The binder covered a largely helical surface of a bacterial YcfA family protein, combining nonpolar side chains near the N-terminus with the loops and acidic residues of the C-terminal region. It was a nanobody (VHH) of 118 residues, with binding loops CDR1, CDR2 and CDR3.

Target sequence: MSQADKLLAKILSGTSDKNIAFEQLCQLLIKLGFDERIRGSHHIYTKDGIEEILNLQPKQGKAKAYQVKQVREVILKYELGEQDESAL

Starting binder sequence: QGQLVESGGGLVQPGGSLRLSCADAGDNLGWAATAWYRQAPGKERELVANIGILRRINWADFVKGRFTISRDNAKSTLYLQMNSLKPEDTAMYYCARRASFDSSIAYWGQGTRVTVSA

Here is the predicted structure of the unmutated complex.
């Protein structure tokens, strides 16, 4: 089971928003198909079909709690990370 | 690593019902992609149903509305409610933890036996 699987579950649970590693959150967004653009300390994420733009900035190596909440809300709204068909 | 433990199997008459349970003492199944598989004697293991991390459900064709998969996130337990059971449903039933980003199975339970006979 990958680190991305564990991080996704952790974010969806909502129990650890103050303790999410910034780099791991960025890697998860790339794995979910977002395009990344870095401007200074800001990491900006966009994806076709998603109206929100995620603008993330680290705080002492961690993601800010409100940004983790924003990422969770986008994941839930667009059902990101959900497989569309059965592996029969 | 987790360990999946299935329960609820047994002997039931045709037309009967059983409810299978699956829990993982070492992992929280509440936000996990999970599935039920079955294997009848002399046959290949086949998918019964899966439930995704965001709770999308997919069924095998043979289910035809007879089974319901659900997950109790608070109890970290996966369920398979089986109704209108037929003799061809006789099999070993396995719970599986699926990877979220591909089709692979992360690990299997040991299985619980379901026998449907008069």
């Amino acid at each position: 089971m990958s680190q991305a699987d564990k991080l996704l579950a952790k974010i969806l649970s909502g129990t650890s928003d103050k303790n999410i590693a910034f780099e791991q959150l960025c890697q998860l967004l790339i794995k979910l198909g977002f395009d990344e653009r870095i401007r200074g300390s800001h990491h900006i994420y966009t994806k076709d079909g998603i109206e929100e733009i995620l603008n993330l900035q680290p705080k002492q190596g961690k993601a800010k709690a409100y940004q983790v909440k924003q990422v969770r809300e986008v994941i839930l709204k667009y059902e990101l990370g959900e497989q569309d068909e059965s592996a029969l | 690593q987790g360990q999946l433990v299935e329960s609820g199997g047994g002997l039931v008459q045709p037309g009967g019902s059983l409810r299978l349970s699956c829990a993982d003492a070492g992992d929280n199944l509440g936000w996990a992609a999970t599935a039920w598989y079955r294997q009848a004697p002399g046959k290949e293991r086949e998918l019964v149903a899966n439930i995704g991390i965001l709770r999308r459900i997919n069924w095998a064709d043979f289910v035809k509305g007879r089974f319901t998969i659900s997950r109790d996130n608070a109890k970290s337990t996966l369920y398979l409610q089986m109704n209108s059971l037929k003799p061809e449903d006789t099999a070993m039933y396995y719970c599986a933890r699926r990877a979220s980003f591909d089709s692979s199975i992360a690990y299997w339970g040991q299985g619980t036996r379901v026998t449907v006979s008069a």

Residues were numbered sequentially along each chain, without an antibody numbering scheme. All structures and outcomes were computed predictions, and none was checked by experiment. Each trial was built on and compared with the best design so far, called the current lead.

## Trial 1: A32Y

The binder bearing A32Y was predicted to engage the target more tightly than the starting design. In CDR1, Ala32 had made no lasting contact, whereas Tyr32 lay against target Met1 and Ala9, probably because its ring reached nonpolar surface that a methyl group could not. Binder Phe101 also gained target Leu28, while framework Leu47 lost target Leu88. The swap was carried forward.

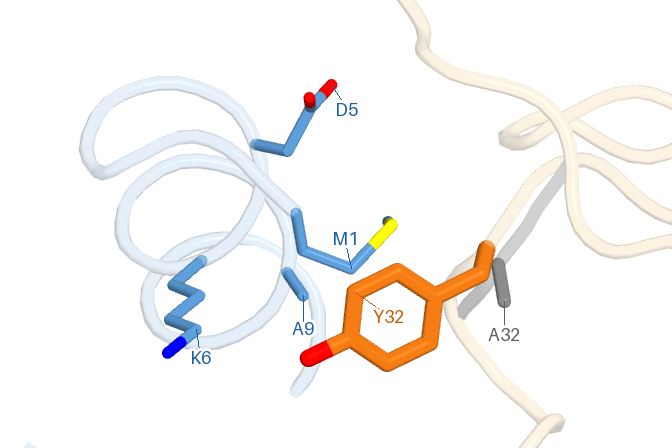
A32Y is shown with the old side chain in gray, the new one in orange, and target Met1, Asp5, Lys6 and Ala9 in blue. Each close-up shows one of several predicted models, with close polar atoms joined by dashes; some don't hold up in repeat predictions, and the text doesn't count them.

## Trial 2: G52F

Engineered into the current lead, G52F greatly loosened predicted binding and was dropped. Gly52 in CDR2 had only grazed target Glu82, and the variant could not be placed reliably on the target. There may have been no room for a ring so near the target's loop.

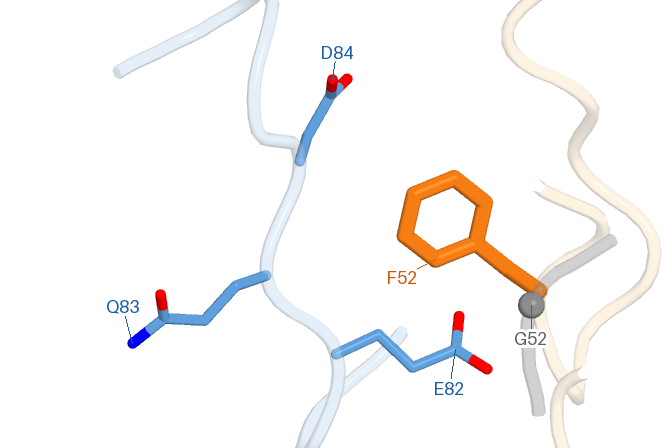
G52F is shown beside target Glu82, Gln83 and Asp84.

## Trial 3: A106P

The A106P variant lost much of its predicted affinity and was set aside. Ala106 in CDR3 had rested on target Met1, but proline yielded no dependable complex. The position may have tolerated little beyond a methyl group, and proline also restricts the backbone.

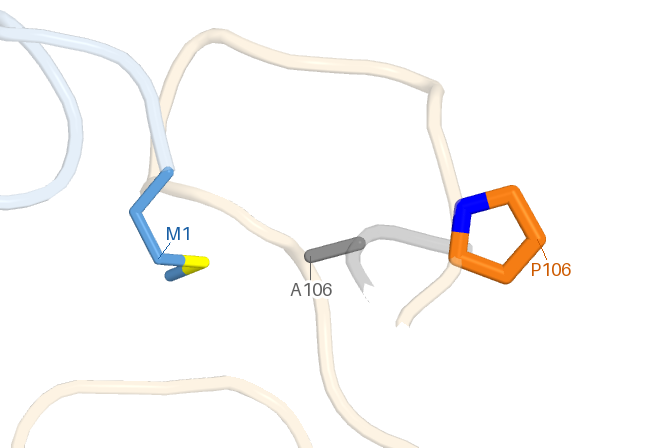
A106P is laid onto the earlier design's pose, next to target Met1.

## Trial 4: N50R

After N50R, the binder was predicted to hold the target far more loosely, so asparagine stayed. Asn50 in CDR2 had touched target Leu88, while the variant's binding mode was uncertain. A long, charged side chain plausibly fitted poorly beside that leucine, despite the acidic residues nearby.

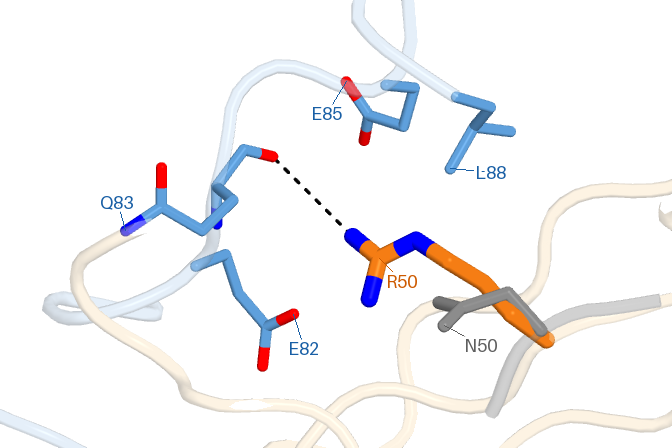
N50R appears with target Glu82, Gln83, Glu85 and Leu88.

## Trial 5: S100T

With S100T, predicted binding improved, and the swap joined the current lead. Ser100 in CDR3 had hydrogen-bonded to target Asp5 through both backbone and side chain. Thr100 made backbone hydrogen bonds to target Asp5 and Gln83 and settled against Gly81, although binder Ile53 lost target Leu12. The added methyl group may have filled a small gap beside the glycine.

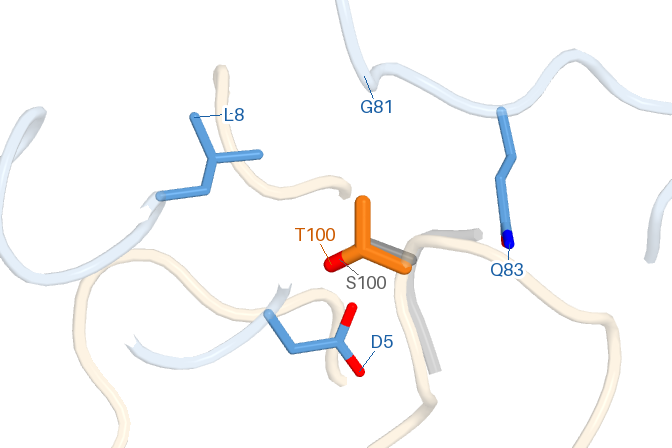
S100T is shown among target Asp5, Leu8, Gly81 and Gln83.

## Trial 6: W31V, L54Y and F101K

Binding was modelled for W31V, L54Y and F101K together, which hurt it severely, and none was kept. Trp31 in CDR1 had covered target Ala9, Leu12 and Ser13, and Leu54 in CDR2 had met target Leu12, Glu79 and Glu82. Phe101 in CDR3 had sat among target Ala4, Asp5, Leu8, Leu28, Lys31 and Leu32. No credible complex emerged. Burying lysine among leucines was a possible cost, but the swaps could not be judged separately.

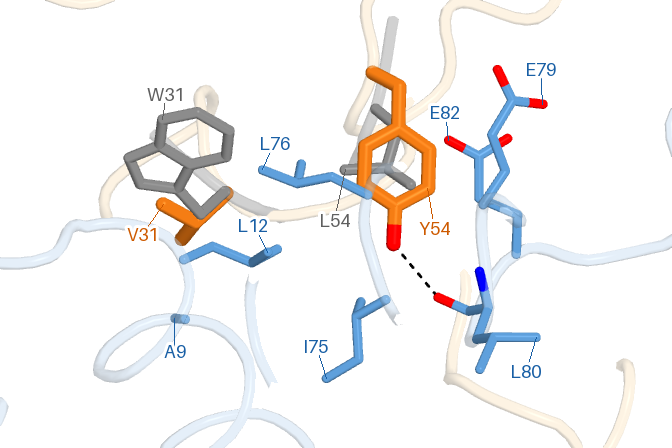
L54Y and W31V are shown with target residues including Ala9, Leu12, Glu79 and Glu82.

## Trial 7: F101T

The binder bearing F101T was predicted to engage the target far less tightly than the current lead and was discarded. Its placement was unresolved. Small, polar threonine probably could not fill the pocket that binder Phe101 had occupied between target Leu8, Leu28 and Leu32.

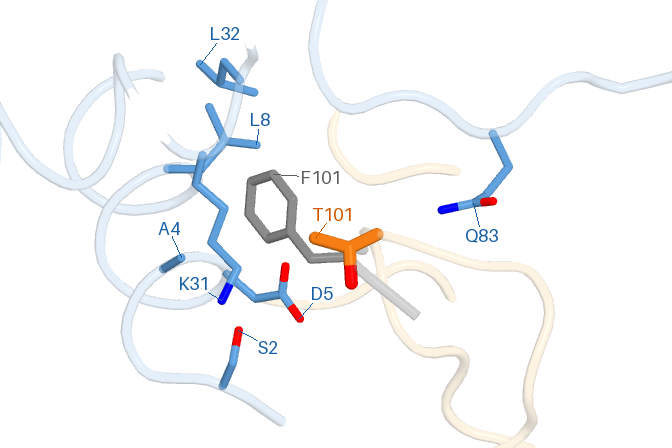
F101T is shown with target residues including Ala4, Leu8, Lys31 and Leu32.

## Trial 8: L54I, R55H and F101W

Engineered into the current lead, L54I, R55H and F101W tightened predicted binding, and all were carried forward. In CDR2, Ile54 exchanged target Leu12 for Ile75 and Leu76 while staying against Glu79 and Glu82. His55 kept the backbone hydrogen bond to target Glu82 and added packing and a hydrogen bond with Glu79. Trp101 occupied the same nonpolar pocket as phenylalanine, without touching target Asp5.

Elsewhere, binder Leu29 gained target Ala9, binder Arg97 lost target Met1, and binder Arg98 lost its hydrogen bond to target Gln83. This trial alone could not apportion the gain among the swaps.

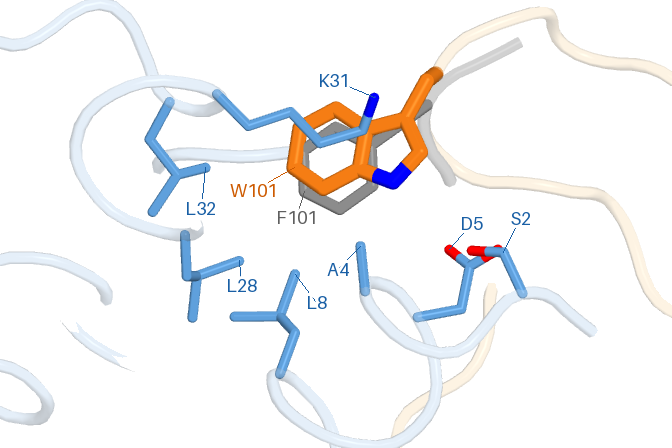
F101W is shown with target residues including Ala4, Leu8, Leu28, Lys31 and Leu32.

## Trial 9: W31L

The W31L variant lost a great deal of predicted affinity and was not kept. Binder Trp31 had spanned target Ala9, Leu12, Ser13 and Leu76, whereas leucine reached only Ser13. Neighbouring contacts shifted, with binder Ile53 gaining target Ala9 and Leu12 and binder Ile54 losing target Ile75. Hydrophobicity alone seemed insufficient without the breadth of the indole ring.

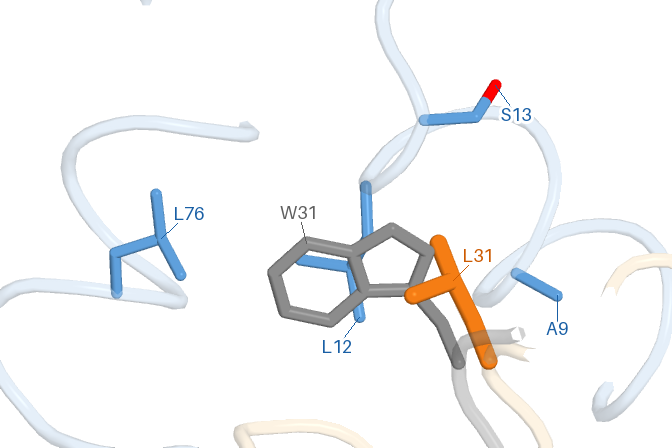
W31L appears with target Ala9, Leu12, Ser13 and Leu76.

## Trial 10: A106F

After A106F, the modelled binder held the target far more loosely, so alanine stayed. Phe106 retained target Met1 and added Asp5. Nearby in CDR3, Arg97 and Arg98 regained target Met1 and Gln83 respectively, but Arg98 lost target Leu88 and Ala99 lost its backbone hydrogen bond to target Gln83. The added bulk may have disturbed the seating of the loop.

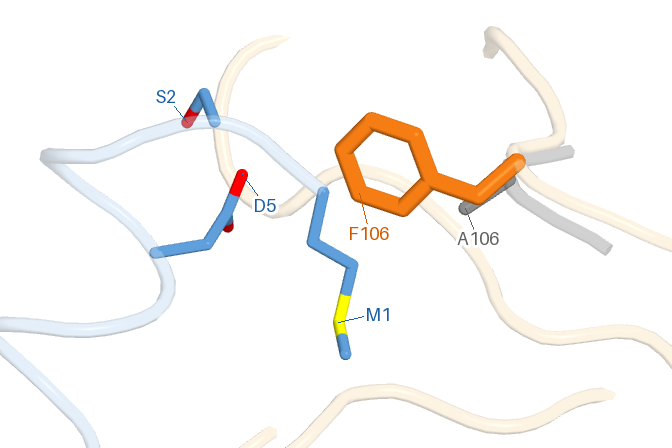
A106F is shown beside target Met1, Ser2 and Asp5.

## Trial 11: Y32A

With Y32A, predicted binding suffered, and tyrosine was retained. The return to alanine removed packing against target Met1, Asp5 and Ala9, and contacts from binder Leu29, Asn50 and Arg56 also lapsed. As in the first trial, the ring's reach appeared to matter.

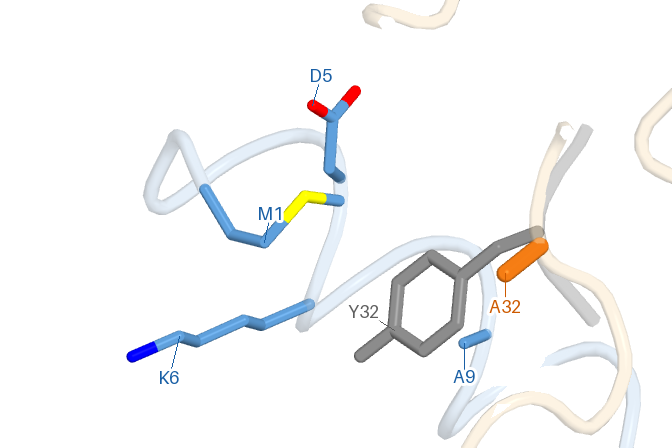
Y32A appears with target Met1, Asp5, Lys6 and Ala9.

## Trial 12: N58F

Binding was computed for N58F, which neither helped nor hurt appreciably, leaving the current lead unchanged. Asn58 in CDR2 had touched target Leu88, and phenylalanine reached Glu85 as well. Binder Arg56, however, lost its hydrogen bond to the backbone of target Gln83, possibly offsetting the extra packing.

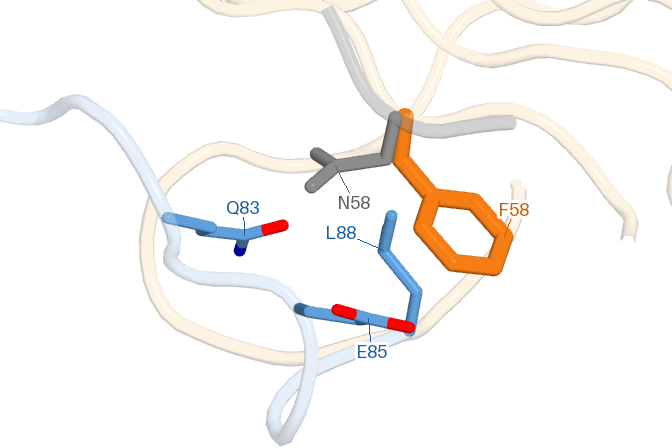
N58F is shown beside target Gln83, Glu85 and Leu88.

## Trial 13: A106L

The binder bearing A106L was predicted to engage the target far less tightly and was dropped. Leucine touched target Met1 just as alanine had, and only the contact between binder Leu29 and target Ala9 disappeared. The contacts did not explain so large a loss, although it again suggested a size limit here.

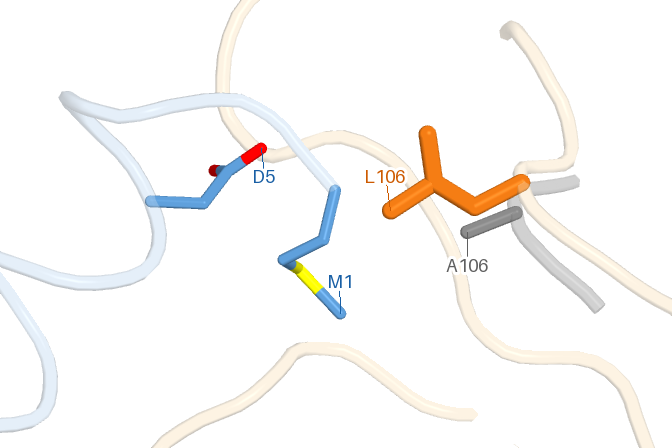
A106L appears with target Met1 and Asp5.

## Trial 14: L29E, I54K and W101V

Introduced together, L29E, I54K and W101V sharply loosened predicted binding and were discarded. The first two put charges where binder Leu29 had met target Ala9 and binder Ile54 had met target Ile75 and Leu76. The third shrank the side chain in the leucine-lined pocket. No reliable arrangement was found, and any of the swaps could have contributed.

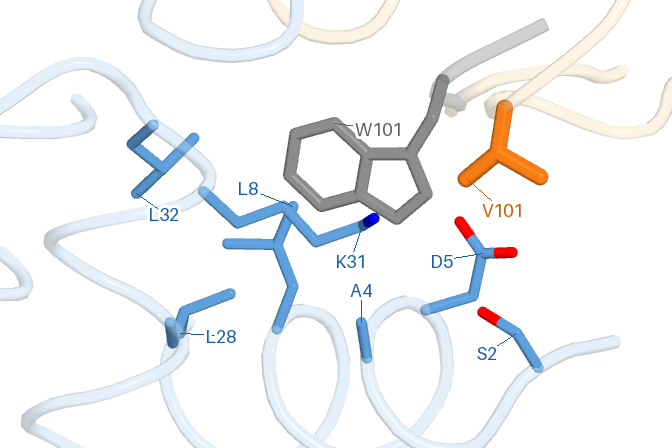
W101V is laid onto the earlier design's pose, with target residues including Leu8, Leu28 and Leu32.

## Trial 15: Y32W, I53N and S103I

The variant with Y32W, I53N and S103I lost much of its computed affinity and was set aside. Binder Trp32 kept target Met1 and Asp5 but lost Ala9. Asn53 in CDR2 preserved the backbone hydrogen bond to target Glu82 but gave up packing against Leu8 and Gly81. Ile103 in CDR3 lost serine's packing and hydrogen bond with target Ala87. Each swap shed contacts, so none could be singled out.

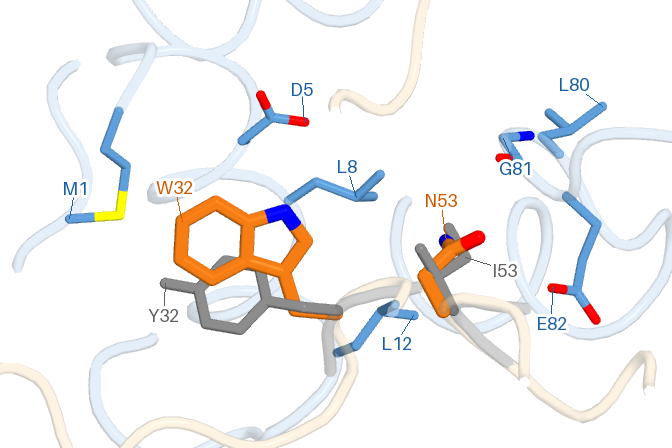
I53N and Y32W are shown with target residues including Met1, Asp5, Leu8, Gly81 and Glu82.

## Trial 16: Y32D

After Y32D, the binder was expected to hold the target far more loosely, so tyrosine stayed. Its ring had covered target Met1, Asp5 and Ala9, whereas the variant had no well-defined placement. Aspartate probably both removed that packing and repelled target Asp5.

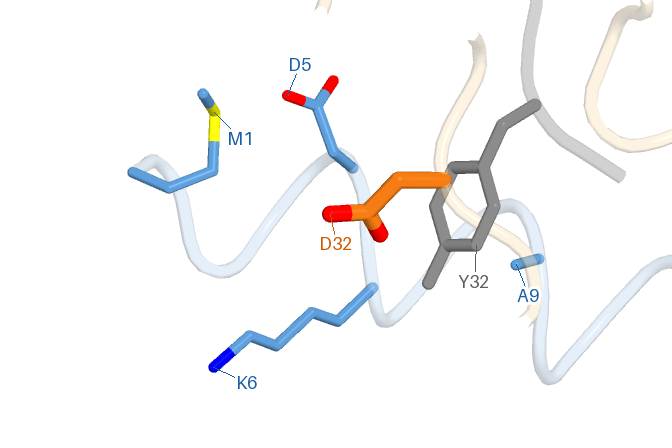
Y32D is shown beside target Met1, Asp5, Lys6 and Ala9.

## Trial 17: L29F

With L29F, predicted binding suffered badly, and the swap was dropped. Leu29 in CDR1 had touched only target Ala9, yet phenylalanine gave no trustworthy complex. That modest contact did not account for the result, though a rigid ring might have disturbed the loop.

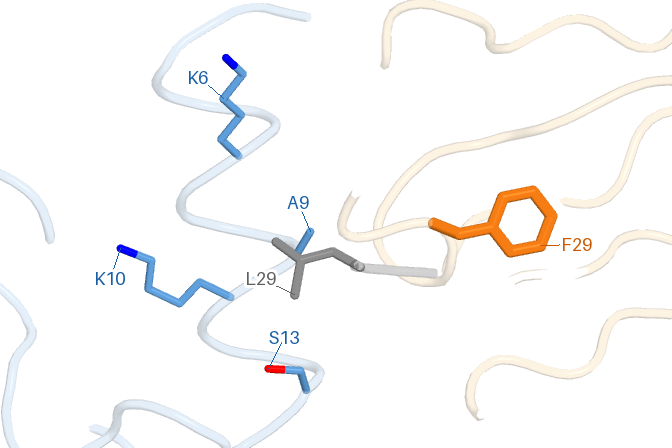
L29F is laid onto the earlier design's pose, with target Lys6, Ala9, Lys10 and Ser13.

## Trial 18: I54L

Binding was modelled for I54L, which hurt it, so isoleucine was retained. Leucine returned to target Leu12 and left Ile75 and Leu76, while binder His55 lost target Glu79 and binder Leu29 lost target Ala9. This reversal isolated a contribution from Ile54, whose branching close to the backbone may have suited the helix and helped position its neighbour.

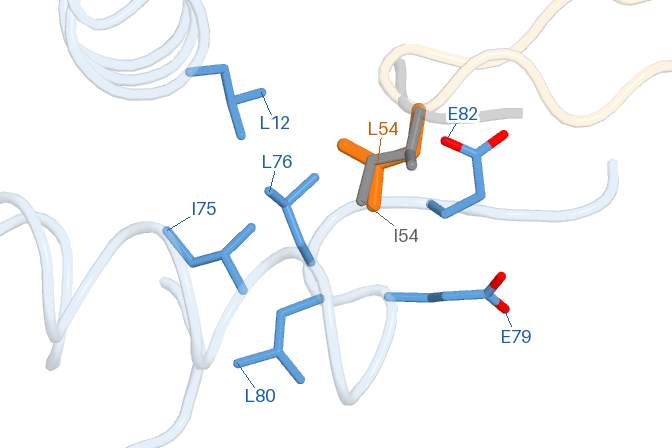
I54L is shown with target residues including Leu12, Ile75, Leu76 and Glu79.

## Trial 19: N58R

The binder bearing N58R was predicted to engage the target less tightly than the current lead and was not kept. Arg58 formed a salt bridge with target Glu85 in place of packing against Leu88. Binder Arg98 also lost that leucine, and binder His55 lost target Glu79. The new charge pair apparently did not repay these losses.

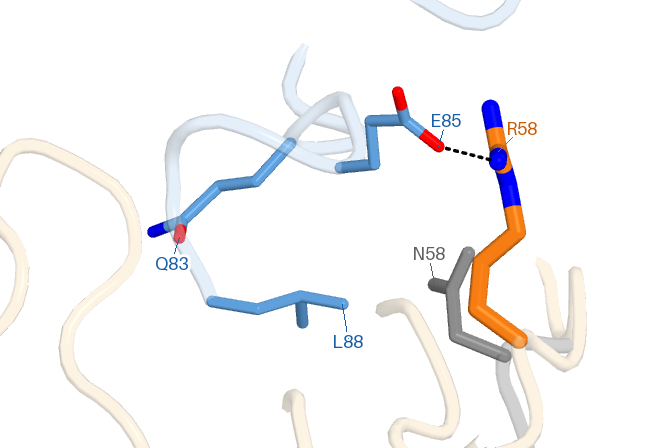
N58R appears with target Gln83, Glu85 and Leu88.

## The resulting design

The best design came from trial 8 and carried A32Y, L54I, R55H, S100T and F101W. It was predicted to bind far better than the starting design, and its interface was modelled with confidence.

Final binder sequence: QGQLVESGGGLVQPGGSLRLSCADAGDNLGWYATAWYRQAPGKERELVANIGIIHRINWADFVKGRFTISRDNAKSTLYLQMNSLKPEDTAMYYCARRATWDSSIAYWGQGTRVTVSA

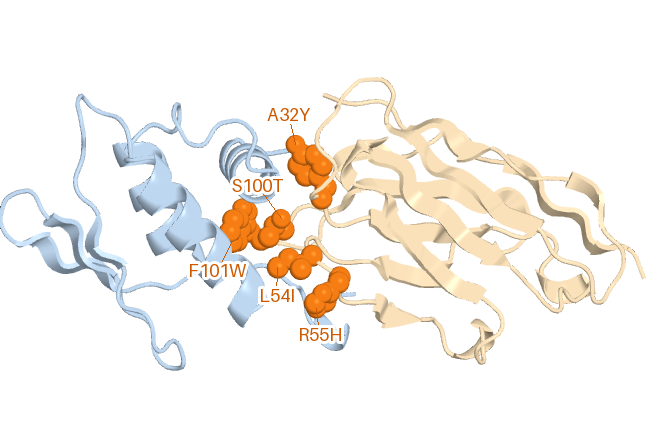
The whole final complex is shown with the target in pale blue, the binder in pale orange, and side chains that differ from the start as orange spheres.

## What the predictions favored

The predictions favored broad aromatic side chains against the target's helices: binder Trp31 across target Ala9, Leu12 and Leu76, Tyr32 over target Met1, Asp5 and Ala9, and a large ring at binder position 101 in the leucine-lined pocket. Isoleucine was preferred to leucine at binder position 54, and threonine to serine at 100. Along the target's acidic loop, the favored design made backbone hydrogen bonds from binder residues 53 to 56 to Glu82, and from 99 and 100 to Gln83, while binder His55 and Arg56 engaged target Glu79.

The predictions disfavored shrinking the binder's aromatic residues, placing an acid at position 32, or replacing its small Gly52 and Ala106 with larger residues. They also argued against phenylalanine at binder position 29 and arginine at 50 or 58, although 58 tolerated phenylalanine. An added contact, even a salt bridge, did not by itself ensure tighter predicted binding.